# A minibinder against a cyanobacterial DUF1822 protein

The starting design was a 63-residue minibinder that laid its first helix and first strand against a DUF1822 domain-containing protein from Cyanobacteriota. Every structure and outcome here came from a computed prediction of the interface, and none was measured.

Target sequence: MSAVIELSQTNSAGVLAIDLIDLLRAVPEEEHKLVWAILDLEASGDISEVWEAGIVDLETQISSSPIILNWQDLVKLANLFDQVINLTLVACLNAADIPAVDFDITNSACELAFELVDSTVWRIFARREDTLDAFVKPQLQSAA

Starting binder: MKTKYISFKLTDKQATGKTFKKLFSKIFKLARIYAAKGYVLEVTITVKIGGVEFEFRLRVEVR

In silico complex, binder last:
Amino acid sequence: MSAVIELSQTNSAGVLAIDLIDLLRAVPEEEHKLVWAILDLEASGDISEVWEAGIVDLETQISSSPIILNWQDLVKLANLFDQVINLTLVACLNAADIPAVDFDITNSACELAFELVDSTVWRIFARREDTLDAFVKPQLQSAA
Amino acid sequence: MKTKYISFKLTDKQATGKTFKKLFSKIFKLARIYAAKGYVLEVTITVKIGGVEFEFRLRVEVR
């Protein structure tokens, strides 16, 4: 059974305390070998180690088509972000399963999907509901 | 109050009105986020046009 959860833990100043890297660290190891793709991105950070042309260029390329990254580069990119404002990230069995435009996390064909809206709330979809247990653990939920 | 320094580099191909509009929208979003974290934002935008490099600097304070 699939499910979607929302995570919106903030610190005392109202700033979202959960970063992309925190979520990636919770992803079960067997999911690392899926086809990971970024479908939407608005962010800051010096990402030249992963994407030499910089964040504005990466955002532009993503607006034209999804960008597929292996797990190592995805984690490295997540550590290089200063601030993520908007993000849509999916993990699919095959590249052919990567959604086209008009992605809807609640009706996803992917195994996992992550959506950050305006730096306020994470939405996490999993095709297998028990995969979401990793994201609802107390230490992740208590970040704030 | 501390200052957060960020920079953006635009290629010749990206130096369009649409790109600047999107970038300024992003900068204002970042200014609000960093102000909530206790920072004033300083942004450097570097644009390369015809081999000549232009640098724009902004200080954005949200009170």

Helix 1 of the binder rested on the target's strands, with L30, I33 and Y34 gathered around target Q83. Binder K26 and K29 formed salt bridges with target E59 and E42, respectively, and binder K37 hydrogen-bonded to Q83. From strand 1, F8 and L10 met the target's helix at V56, while K4 paired with target D82.

## Helix 1 and the target's strands

Round 1 changed L to R at position 23 and Y to G at position 34. The leucine had grazed target V56, and the tyrosine had rested against Q83. According to the prediction, the pair made the binder worse at holding the target, and it was dropped. The variant could not be placed reliably. Glycine removes a side chain and tends to destabilize helices, while arginine adds charge near a valine, so either could have been responsible.

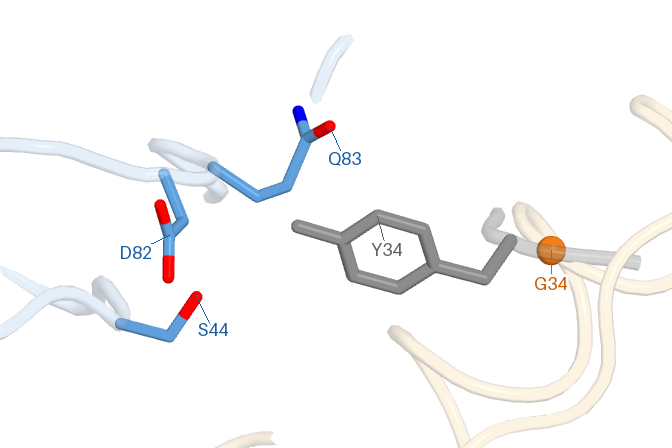
Y to G at position 34, overlaid on the earlier pose near target S44, D82 and Q83, with the old side chain gray, the new one orange and target residues blue. Throughout, dashed lines are the polar contacts of just the one model drawn; the discussion ignores those that don't recur across predictions.

Round 2 changed L to Y at position 30, which had nestled among target S44, Q83 and I85. As a result, predicted affinity was lost, and leucine stayed. No dependable pose emerged, perhaps because a rigid aromatic ring was too large for the space.

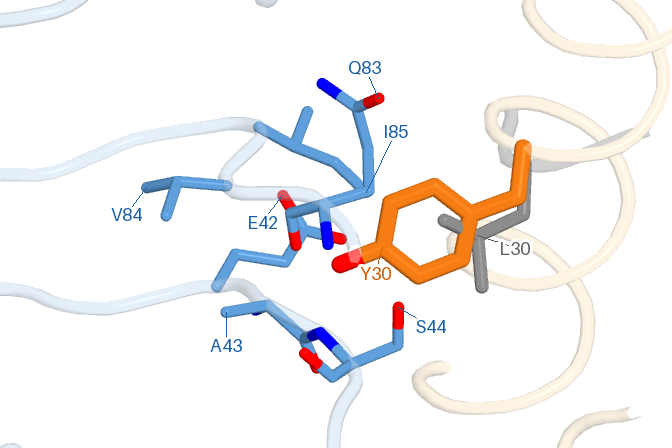
L to Y at position 30, overlaid on the earlier pose near target S44, Q83 and I85.

## The target's helix at V56 and T60

Round 3 changed T to I at position 19, in helix 1, where threonine had brushed target V56. On this prediction, the mutation made binding stronger, and the variant became the running best. Isoleucine lightly touched both V56 and T60. Trading a hydroxyl for more hydrocarbon may have suited this partly nonpolar surface.

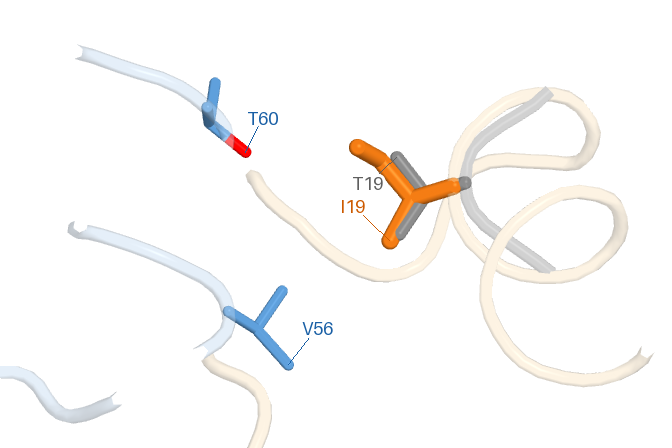
T to I at position 19, beside target V56 and T60.

Round 4 changed two loop residues, K to R at position 13 and Q to L at position 14. The lysine had made no lasting contact, and the glutamine had skimmed target V56 and D57. The prediction had this binder holding the target better, so both mutations were carried forward. L14 settled against V56, D57 and T60, while R13 found no regular partner. Better nonpolar packing was a plausible cause, though this round did not separate the two.

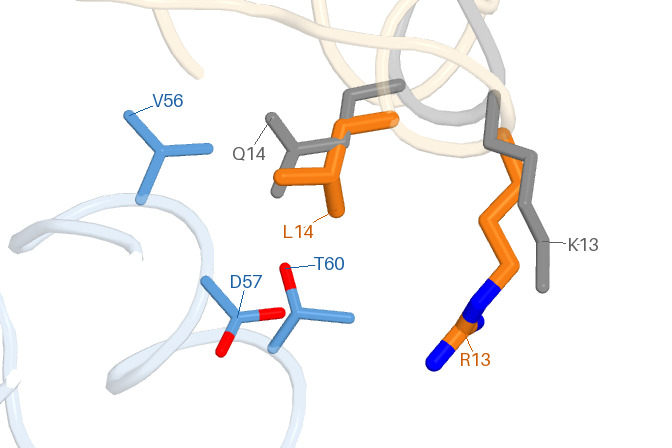
Q to L at position 14 and K to R at position 13, with target V56, D57 and T60.

Round 5 changed L to N at position 14 and L to T at position 30, the leucines lying against target V56 and I85, respectively. Much predicted affinity was lost, and the running best stood. The binder's placement became uncertain. Shorter, polar side chains probably thinned the packing at both patches, in unknown shares.

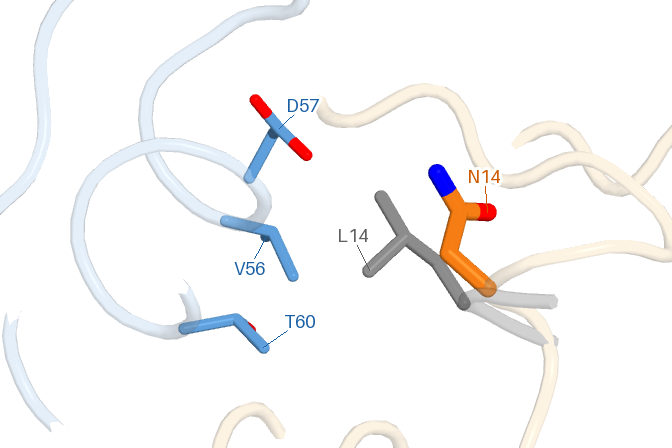
L to N at position 14, overlaid on the earlier pose near target V56, D57 and T60.

## The lysines of helix 1 and their surroundings

Round 6 changed K to W at position 26. The lysine had lain along target E42 and I85, hydrogen-bonded to the backbone of A43 and paired with E59. Binding was predicted to be far weaker, and lysine was kept. No trustworthy pose was found, presumably because tryptophan is bulky and cannot replace the charged amino group.

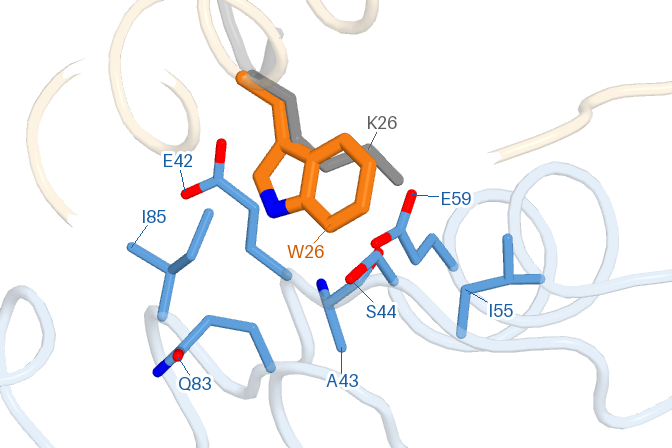
K to W at position 26, overlaid on the earlier pose near target E42, A43, E59 and I85.

Round 7 changed K to F at position 29, I to Y at position 33 and A to N at position 36. K29 had paired with target E42 and leaned on I85, I33 had met Q83 and S119, and A36 had grazed A13 and V15. According to the prediction, the binder became far worse at holding the target, and all three were discarded. The pose shifted: F29 met target I85 and D118, Y33 hydrogen-bonded to the backbones of L16 and S119, and N36 had no steady partner. The new contacts apparently could not offset the lost salt bridges, from binder K29 to E42 and from binder K4 to D82.

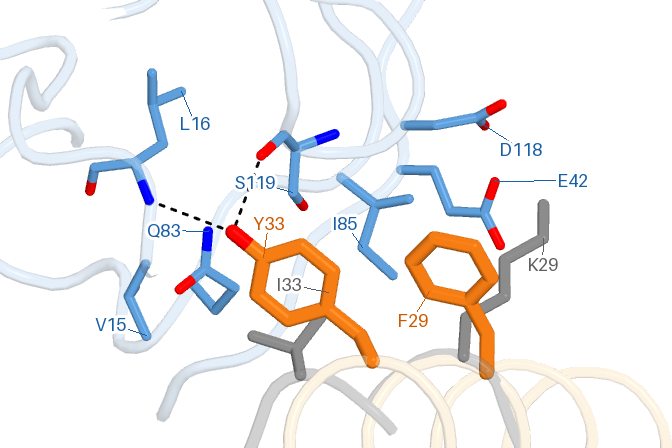
I to Y at position 33 and K to F at position 29, with target L16, E42, I85, D118 and S119.

Round 8 changed L to Q at position 14, Y to F at position 34 and G to D at position 51. L14 had covered target V56, D57 and T60, Y34 had met Q83, and G51 sat in a loop without steady contact. The set cost predicted affinity and was not kept. F34 still met Q83 and D51 made no steady contact, but Q14 only skimmed V56 and D57. That looser fit was a possible cause, though it was not isolated.

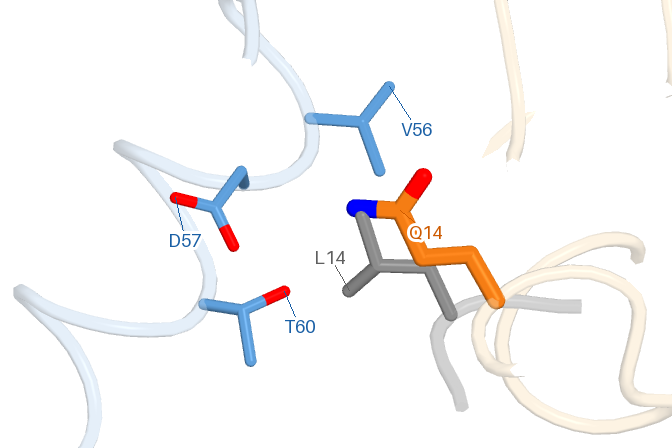
L to Q at position 14, beside target V56, D57 and T60.

Round 9 changed K to E at position 29, the salt-bridge partner of target E42. On this prediction, binding was far weaker, and lysine remained. The variant had no reliable placement, likely because attraction to E42 had turned into repulsion.

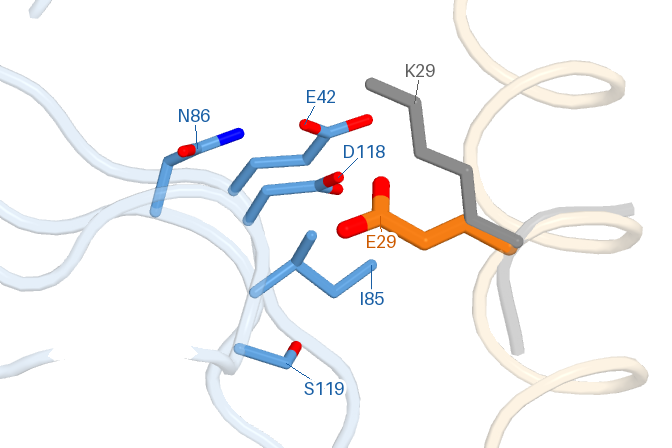
K to E at position 29, overlaid on the earlier pose near target E42 and I85.

Round 10 changed the same residue, which touched target E42 and I85, from K to V at position 29. The binder was predicted to hold the target far worse, leaving the running best unchanged. Valine kept the I85 contact but lost E42. All three replacements here lacked a positive charge, suggesting that nonpolar contact could not substitute for the salt bridge.

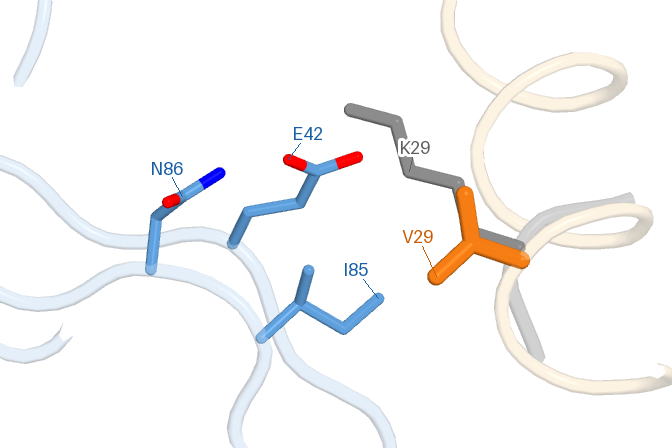
K to V at position 29, beside target E42 and I85.

Round 11 changed K to N at position 37, where lysine had rested on target V15 and hydrogen-bonded to Q83. Predicted affinity fell sharply as a result, and the mutation was set aside. The pose was left in doubt. Asparagine can form hydrogen bonds, but it was probably too short to serve both partners.

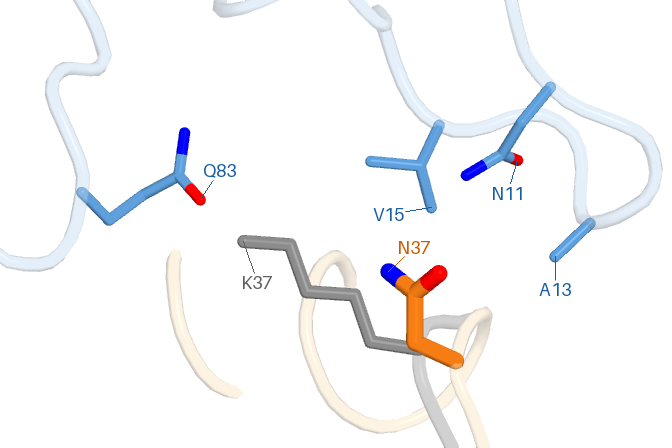
K to N at position 37, overlaid on the earlier pose near target V15 and Q83.

## The nonpolar residues around V56

Round 12 changed F to V at position 8, whose ring had spanned target S44, I55 and V56. The prediction made binding weaker, so phenylalanine stayed. Valine only grazed V56, and was likely too small to cover the patch.

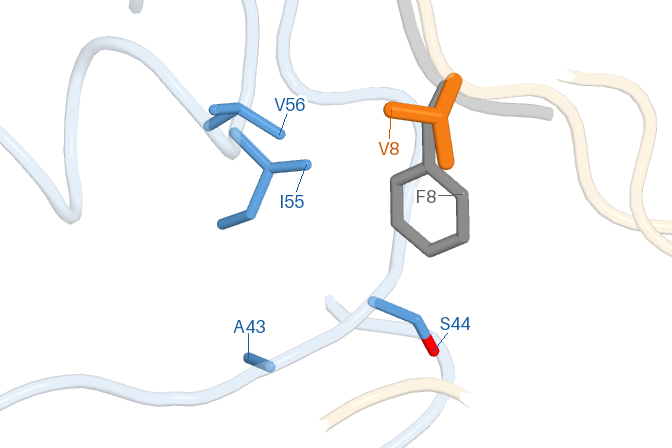
F to V at position 8, beside target S44, I55 and V56.

Round 13 changed I to L at position 19, L to F at position 23 and K to F at position 37. The first two had lightly touched target V56, and the lysine had engaged V15 and Q83. According to the prediction, the binder held the target far worse, and none was retained. No convincing pose emerged. Losing K37 might have been enough, given round 11, but the other two mutations were never tested alone.

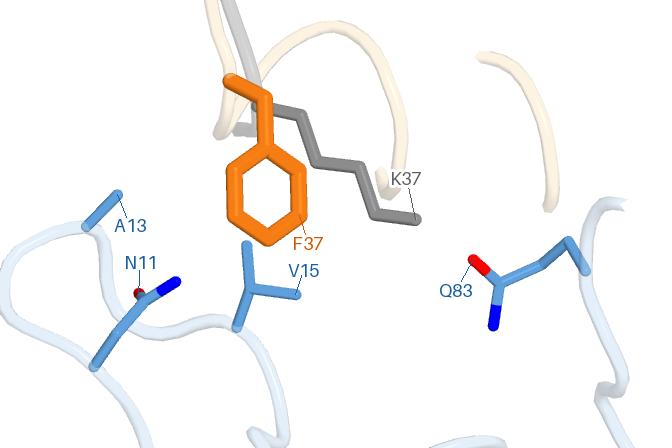
K to F at position 37, overlaid on the earlier pose near target V15 and Q83.

Round 14 changed L to H at position 14 and L to R at position 23. Both leucines had touched target V56, the second only faintly. A large amount of predicted affinity was lost, and both leucines stayed. The variant could not be positioned with confidence, possibly because polar groups now flanked the nonpolar valine.

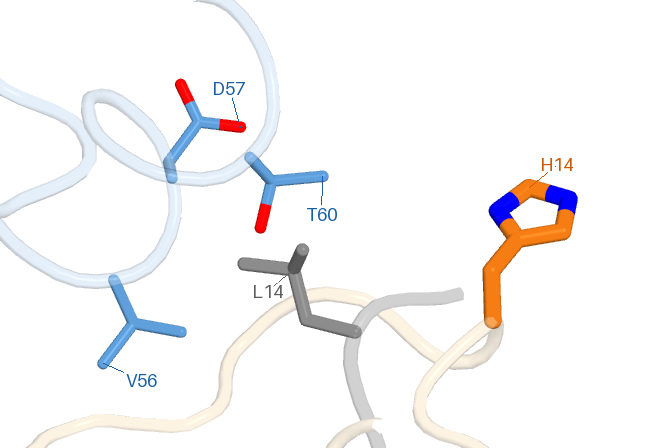
L to H at position 14, overlaid on the earlier pose near target V56, D57 and T60.

Round 15 changed L to R at position 14, again replacing the residue that covered target V56, D57 and T60. On this prediction, binding was weaker, and the running best stood. Arginine formed a salt bridge with D57 and met T60, but left V56. Covering the valine seemed to matter more here than pairing charges, consistent with the other polar residues tried at this position.

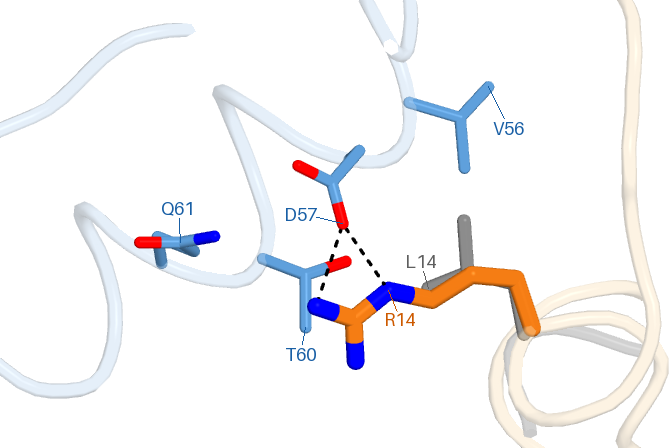
L to R at position 14, beside target V56, D57 and T60.

## The edge near A53

Round 16 changed T to P at position 11, a loop residue without steady target contact. The binder was predicted to hold the target better, and this variant became the running best. Proline just reached target A53. So light a touch explained little, but proline may have stiffened the loop carrying L14.

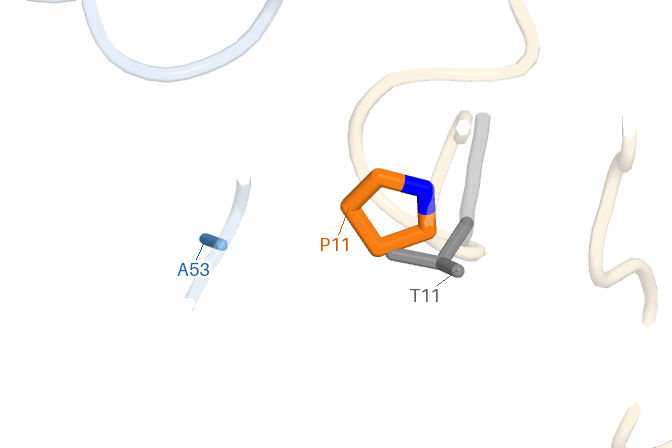
T to P at position 11, beside target A53.

Round 17 changed K to L at position 9, K to E at position 48 and L to F at position 58, one in each of strands 1, 2 and 3. K9 had brushed target E52, A53 and V56, while the others had no lasting contact. Predicted affinity was gained, and all three were kept. L9 grazed A53 and V56, and neither E48 nor F58 engaged the target. The contacts did not explain the gain.

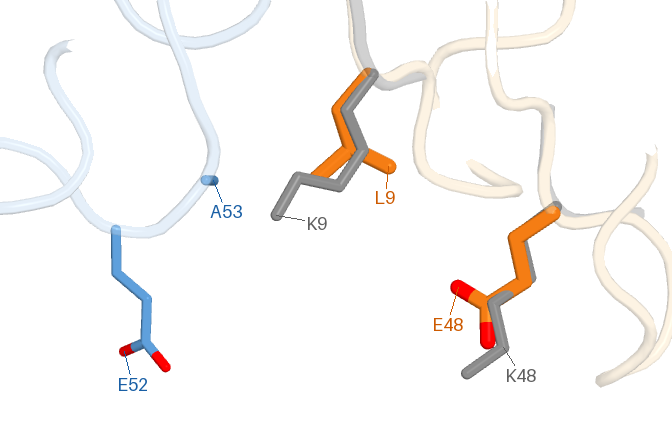
K to L at position 9 and K to E at position 48, with target E52 and A53.

## What the target wants from a binder

The round 17 design was the best overall, with a confidently modelled interface and predicted binding far stronger than at the start. It carried L9, P11, R13, L14, I19, E48 and F58. In its model, R13 also paired with target D57, and Y34 hydrogen-bonded to target D82.

Final binder: MKTKYISFLLPDRLATGKIFKKLFSKIFKLARIYAAKGYVLEVTITVEIGGVEFEFRFRVEVR

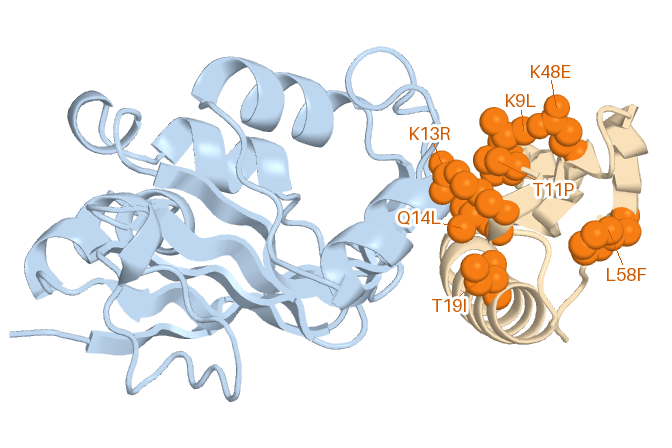
The final complex, with the target pale blue, the binder pale orange and side chains that differ from the start as orange spheres.

The predictions favored nonpolar cover for the target's helix around I55, V56 and T60: a large ring at binder position 8, leucine at 14 and isoleucine at 19, with proline in the loop at 11. Against target S44, Q83 and I85, they preferred leucine to the bulkier tyrosine at binder position 30.

They also favored long, positive side chains on helix 1, with K26 reaching target E59 and the A43 backbone, K29 pairing with E42, and K37 meeting V15 and Q83. Every variant that replaced one of these lysines was predicted to bind far more weakly. The changes to avoid, on these predictions, were removing those charges, shrinking F8 and putting a polar residue at position 14, even one that gained a salt bridge.